Engineer: How does a small binder cover a long helical surface where hydrophobic side chains lie among glutamines and charges? That is the problem posed by FAM136A from Ectocarpus.

The target is: MTEQDQQALQKGFQGLGDNIDRFYARPLQKAAYLCMSKCNDNSKMSSEAVAACMKRCEGPLQEINKVVQEEVGGLQNRMQRCAMDCAADAKDLIPAGAKEGDAVVERAMAQNIKCTSGCAKKHLALLPNIEAKIKAVAEMVAKSS

The starting 63-residue minibinder is: TIKEIKKEIKEKKKELKKVKKKLKSSSSSSPSRSFELMLLVFYLSIQVEFLPAFFEFLVFFEP

The two are predicted to dock like this:
């Protein structure tokens, strides 16, 4: 993977996180606070009933957090598998007894850099699809509250 | 060199551990802001396998 690929991945993941926070999580957090405020309006409720009420208010944000972890965790696993497959294929080019600096080792390293660059670009291109799924879930949970 | 490779990997693991700590404390006080830190954790977690130095480590130090 090149330095340009590293910067693109970092920017992509930071941008996804910023978008999720600003556009999907903060509105749901605001809704949760308003919901919790209503839980405390009735002085006749027991403290246990108030706590249970407030816990339910967090459901929509918890659902988004769960989906984000699942989608991004799945992407991470795929990227790691892709990089390990690249390394295995490149390592197969190196004969036993080869030394650091040998021409065959340099070629295998160049192949691995190209292969992992492909992994980075392929999975970076999936981030908009992941954001779209998170947006759809955010809209769904907002309607049901 | 080998020493430089091990140092680079160790520095990335230290940075990952530091960000995981921030995520835990941020999650407690500001759940909505934890997504930026969580995605930074995921980004840092995949960087090691993509390092050219990690490939050299696999070739010369893993059977």
């Amino acid at each position: 993977m090149t330095e340009q690929d590293q910067q693109a991945l970092q920017k992509g993941f930071q941008g996804l996180g910023d978008n999720i926070d600003r556009f999907y999580a903060r509105p749901l957090q605001k809704a949760a606070y308003l919901c919790m405020s209503k839980c405390n309006d009735n002085s006749k409720m027991s403290s246990e009933a108030v706590a249970a009420c407030m816990k339910r208010c967090e459901g929509p944000l918890q659902e988004i957090n769960k989906v984000v972890q699942e989608e991004v965790g799945g992407l991470q696993n795929r990227m790691q598998r892709c990089a390990m497959d690249c390394a295995a294929d490149a390592k197969d080019l190196i004969p036993a007894g080869a030394k650091e600096g040998d021409a065959v080792v340099e070629r295998a390293m160049a192949q691995n850099i190209k292969c992992t660059s492909g992994c980075a670009k392929k999975h970076l291109a999936l981030l908009p699809n992941i954001e779209a799924k998170i947006k759809a879930v955010a809209e769904m949970v907002a309607k049901s509250s | 060199t080998i020493k430089e490779i091990k140092k680079e990997i160790k520095e990335k693991k230290k940075e990952l551990k530091k960000v995981k700590k921030k995520l835990k404390s941020s999650s407690s006080s500001s759940p909505s802001r934890s997504f930026e830190l969580m995605l930074l954790v995921f980004y840092l977690s995949i960087q090691v396998e993509f390092l050219p130095a990690f490939f050299e480590f696999l070739v010369f130090f893993e059977p």

Analyst: It meets the target through its second and third helices. Structures and outcomes here are computed, so a prediction rather than an assay decides each verdict.

Engineer: The first round changes binder arginine 33 to serine and methionine 38 to alanine. Arg33 sits near target Arg26, and Met38 against target Val68 and Gln69. Does this at least match the baseline?

Analyst: No, it is predicted to fall short. No reliable pose emerges. Losing methionine's packing may outweigh any relief from charge repulsion.

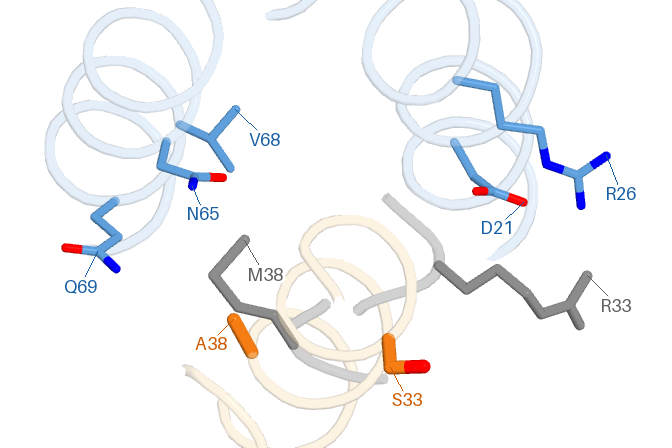
Arginine 33 to serine and methionine 38 to alanine, old side chains gray and new orange, with target Arg26, Val68 and Gln69 in blue. These views use one predicted model apiece and draw its polar contacts as dashes; the text counts only contacts that most of the models share.

Engineer: Do phenylalanine 50 to tyrosine and valine 59 to phenylalanine impair binding? Phe50 nestles among target Met1, Met79, Ala83, Thr116 and Cys119; Val59 meets target Lys91 and Ile94.

Analyst: Yes, predicted binding is impaired, and placement is uncertain. A hydroxyl may suit that largely nonpolar pocket poorly, or the ring at 59 may crowd its neighbours.

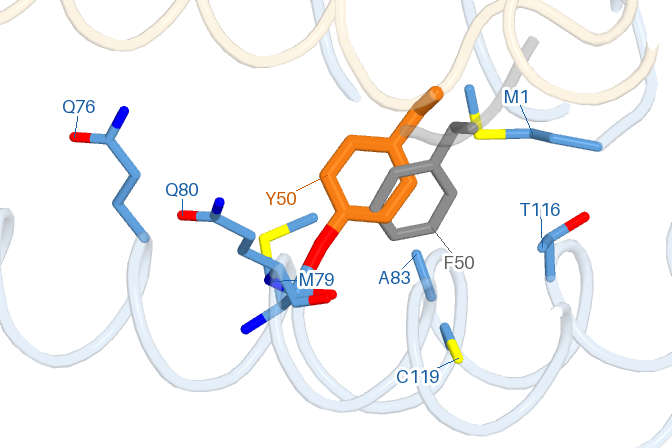
Phenylalanine 50 to tyrosine, with target Met79, Ala83 and Cys119.

Engineer: How do glutamine 47 to asparagine and phenylalanine 50 to serine affect the favourability of binding? Gln47 grazes target Gln6, and Phe50 occupies that pocket.

Analyst: Predicted favourability goes down, with no dependable pose. Serine probably leaves the pocket unfilled, though neither mutation is isolated.

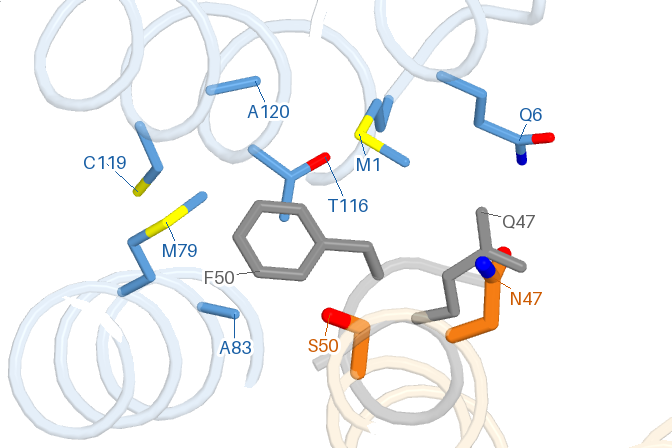
Glutamine 47 to asparagine and phenylalanine 50 to serine, overlaid on the earlier pose with target Gln6, Met79 and Cys119.

Engineer: Would leucine 39 to valine, phenylalanine 42 to tyrosine and valine 48 to isoleucine loosen the grip? Leu39 touches target Leu16, Gly17 and Val72; Phe42 touches target Phe13, Val72 and Gln76; Val48 has no steady partner.

Analyst: No, the predicted grip tightens, and this becomes the baseline. Val39 meets target Phe13 and Gly17, Tyr42 covers target Val72, Gly73 and Gln76, and Ile48 stays unengaged. Binder Glu49 gains a hydrogen bond to target Gln80. A shorter residue at 39 may seat the helix better, but the credit is shared.

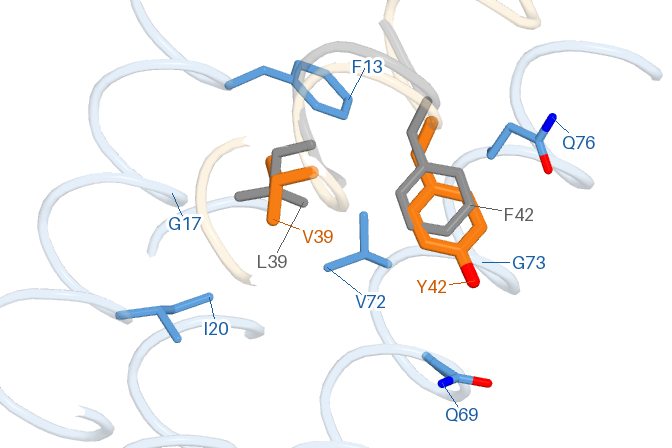
Leucine 39 to valine and phenylalanine 42 to tyrosine, with target Phe13, Gly17, Val72 and Gln76.

Engineer: Give me a verdict on glutamine 47 to methionine with phenylalanine 61 to isoleucine. Gln47 brushes target Gln6; Phe61, in the third helix, makes no lasting contact.

Analyst: Decline, as modelled. Met47 meets target Met1 and Gln6, and Ile61 reaches target Ile94, Lys99 and Val105. But the binder shifts, parting Phe50 from target Thr116 and Pro52 from target Ile113. The new contacts may displace better ones.

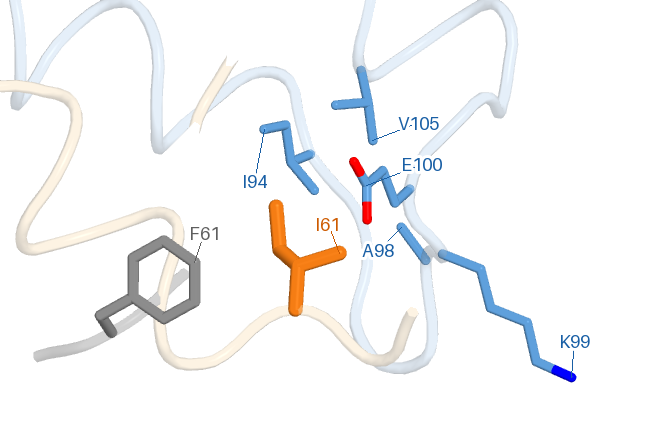
Phenylalanine 61 to isoleucine, the old binder overlaid on the new pose, with target Ile94, Lys99 and Val105.

Engineer: Does phenylalanine 35 to leucine with isoleucine 46 to valine clear the baseline's bar? Phe35 contacts target Ile20, Ala25, Ile64, Asn65 and Val68; Ile46 contacts target Gln76, Met79 and Gln80.

Analyst: Yes, it is predicted to surpass it, and both carry forward. Leu35 keeps target Ile20, Asn65 and Val68, Val46 keeps the same partners, and binder Ser32 gains a hydrogen bond to target Asp21. Smaller hydrophobic residues plausibly let the helix settle.

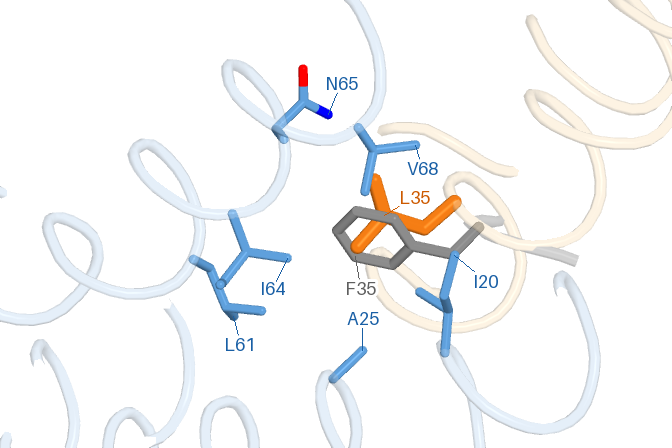
Phenylalanine 35 to leucine, with target Ile20, Asn65 and Val68.

Engineer: Do serine 45 to tyrosine and glutamate 49 to glutamine impair binding? Ser45 rests on target Gln76; Glu49 hydrogen-bonds to target Gln80 and touches target Met84.

Analyst: Yes, computed binding suffers. Tyr45 still meets target Gln76, but Gln49 only leans on target Gln80, without the hydrogen bond. A neutral amide may be the poorer acceptor here.

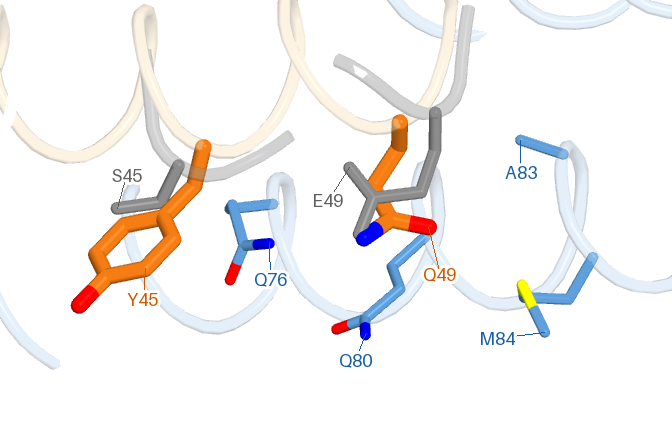
Serine 45 to tyrosine and glutamate 49 to glutamine, with target Gln76, Gln80 and Met84.

Engineer: How does favourability respond to methionine 38 to leucine and phenylalanine 61 to isoleucine? Met38 lies against target Gln69; Phe61 has no regular partner.

Analyst: It goes up in the prediction, so both join the baseline. Leu38 only skims target Val68 and Gln69, Ile61 is unengaged, and backbone hydrogen bonds to target Lys91 disappear, so contacts don't explain the gain. It does hint that Met47 was the earlier liability.

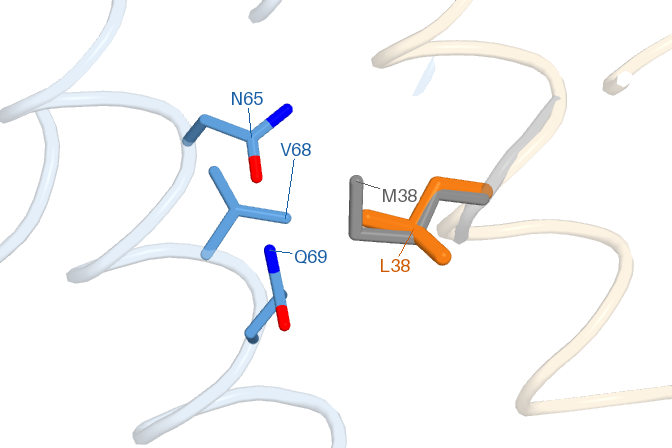
Methionine 38 to leucine, with target Asn65, Val68 and Gln69.

Engineer: Would serine 30 to asparagine and glutamate 49 to aspartate cost grip? Ser30 is an unengaged loop residue; Glu49 holds target Gln80 and Met84.

Analyst: Yes, the predicted grip loosens greatly. Asn30 stays free, while Asp49 hydrogen-bonds to target Gln76 instead and loses target Met84. Aspartate may be too short to preserve the arrangement.

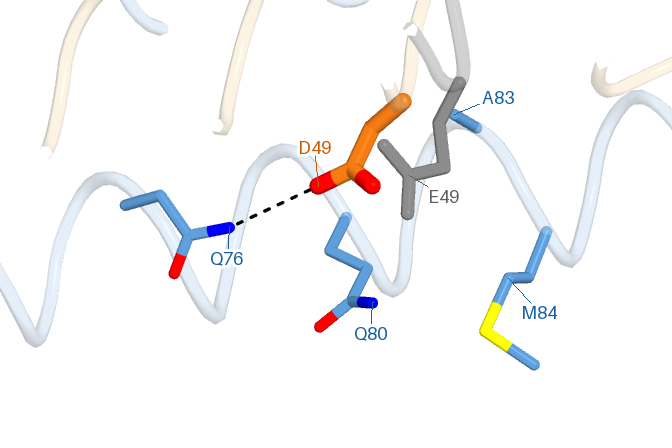
Glutamate 49 to aspartate, with target Gln76, Gln80 and Met84.

Engineer: A verdict on leucine 35 to arginine with valine 46 to tyrosine? Leu35 touches target Ile20, Asn65 and Val68; Val46 touches target Gln76, Met79 and Gln80.

Analyst: Decline, predicted to be steep. Without a trustworthy pose, I can only infer that charge at 35 or bulk at 46 disrupts close packing.

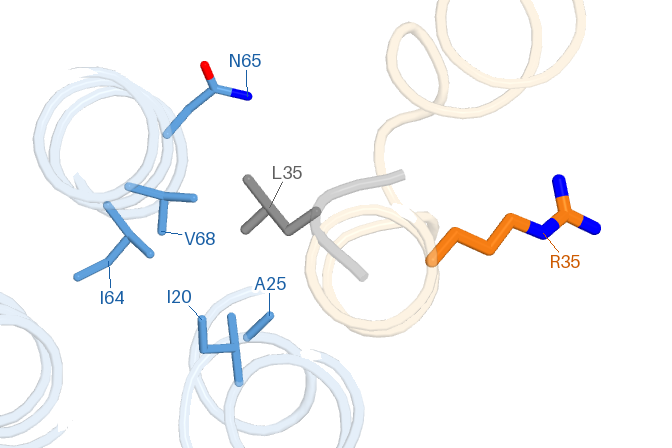
Leucine 35 to arginine, overlaid on the earlier pose with target Ile20, Asn65 and Val68.

Engineer: Does serine 45 to lysine with leucine 51 to phenylalanine hold level with the baseline? Ser45 grazes target Gln76; Leu51, in a loop, lacks steady contact.

Analyst: No, it is predicted to fall far short. Lys45 presses on target Gln76, Phe51 brushes target Gln6, and the binder shifts, pulling Val39 off target Leu16 and Val72. Either larger residue could be unseating it.

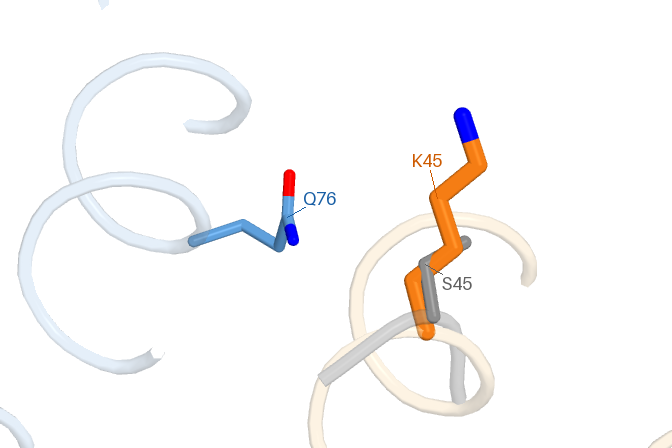
Serine 45 to lysine, with target Gln76.

Engineer: Is binding impaired by that same pair plus serine 26 to alanine? Ser26, in the first helix, has no stable target contact.

Analyst: Yes, severely, in the prediction. Ala26 stays unengaged, Lys45 meets target Gln76, Phe51 meets target Met1, and the pose moves again. Alanine apparently cannot offset the pair.

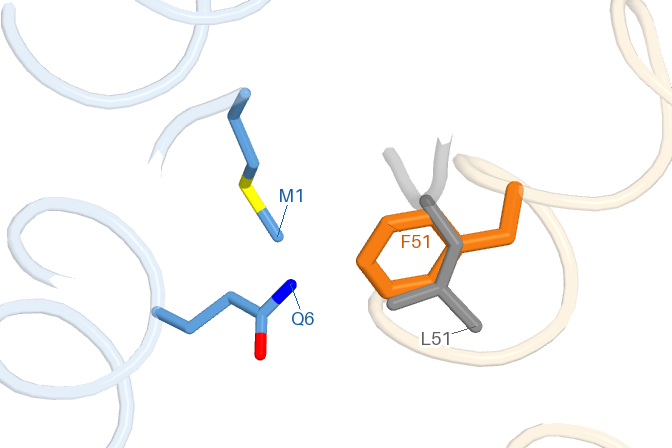
Leucine 51 to phenylalanine, with target Met1 and Gln6.

Engineer: What happens to favourability with tyrosine 43 to methionine and phenylalanine 60 to leucine? Tyr43 covers target Leu9, Gln10 and Phe13; Phe60 covers target Lys99, Glu100 and Val105.

Analyst: Computed favourability drops sharply. The binder moves, Met43 loses target Leu9, and Leu60 merely grazes target Lys91. One or both sites probably need a broad ring.

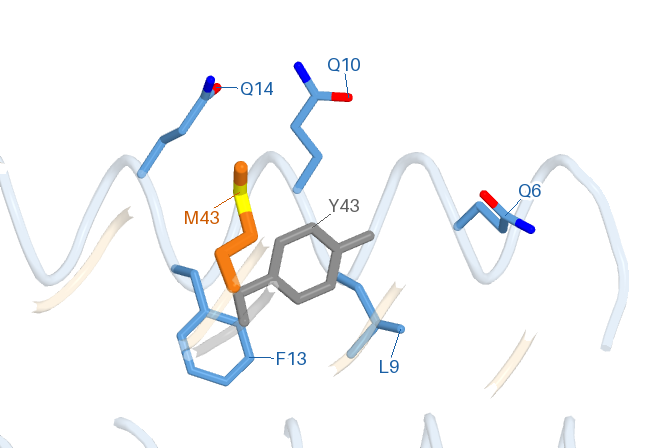
Tyrosine 43 to methionine, with target Leu9, Gln10 and Phe13.

Engineer: Would phenylalanine 50 to methionine and proline 52 to lysine weaken the grip? Phe50 fills its pocket, and Pro52 touches target Ile113.

Analyst: Yes, the modelled grip is far looser. In a shifted pose, Met50 keeps only target Met1 and Ala83, and Lys52 finds no partner. With the tyrosine and serine variants, this suggests a pocket suited to a plain aromatic ring, though each had a companion mutation.

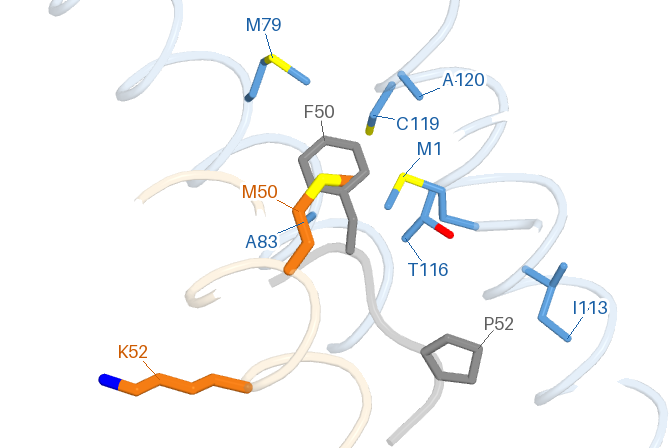
Phenylalanine 50 to methionine and proline 52 to lysine, with target Met79, Ala83 and Ile113.

Engineer: What of proline 31 to asparagine with proline 63 to aspartate? Pro31 rests on target Gln29; Pro63 skims target Lys91.

Analyst: Decline, and a large predicted one. The pose is unresolved. Pro31 may help organise the start of the second helix, but that is conjecture.

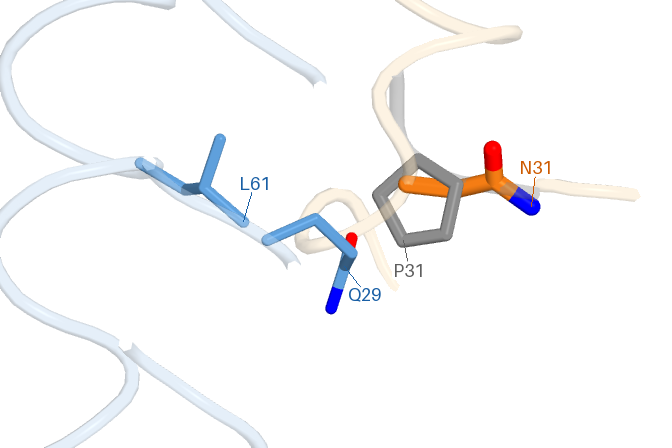
Proline 31 to asparagine, with target Gln29 and Leu61.

Engineer: Do glutamate 49 to aspartate, leucine 51 to phenylalanine and alanine 53 to valine meet the bar? Only Glu49 has steady partners, target Gln80 and Met84.

Analyst: No, predicted binding falls far below it. None of the new residues holds a contact. Both aspartate variants fare badly, which suggests glutamate's reach matters, although Phe51 is also suspect.

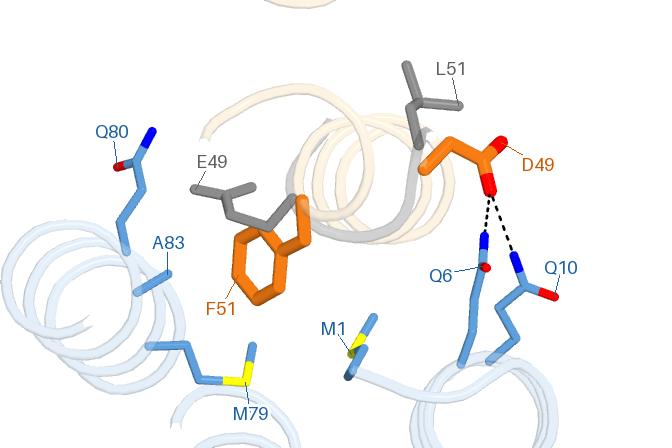
Glutamate 49 to aspartate and leucine 51 to phenylalanine, the old binder overlaid on the new pose, with target Gln6 and Gln80.

Engineer: Which design is best overall?

Analyst: The eighth round's, carrying Leu35, Leu38, Val39, Tyr42, Val46, Ile48 and Ile61. It is predicted to bind far better than the start, with a confidently modelled interface.

Its sequence is: TIKEIKKEIKEKKKELKKVKKKLKSSSSSSPSRSLELLVLVYYLSVQIEFLPAFFEFLVFIEP

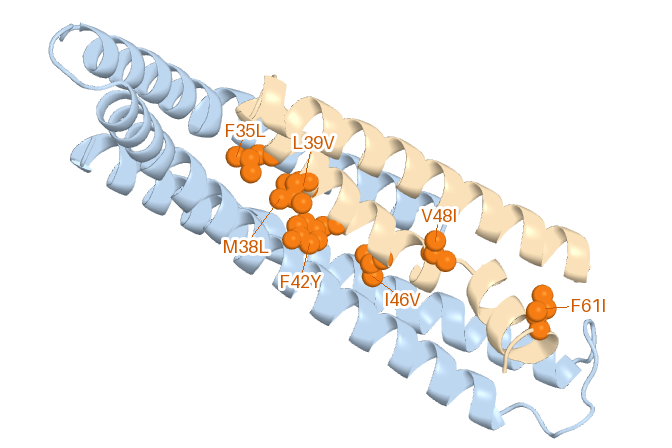
The final complex, target pale blue and binder pale orange, with side chains that differ from the start as orange spheres.

Engineer: So what does this target want?

Analyst: The predictions favour modest aliphatic residues at binder positions 35, 39 and 46, alongside Tyr42 and Tyr43. They favour Phe50 in the pocket around target Met79, and Glu49 and Ser32 hydrogen-bonding to target Gln80 and Asp21 respectively. In the third helix, Phe60 and the never-mutated Phe55 supply broad packing. Since mutations come in groups, the cautions are inferences: avoid enlarging 45, 46 or 51, charging 35, shortening or neutralising 49, and replacing the prolines or the rings at 43, 50 and 60.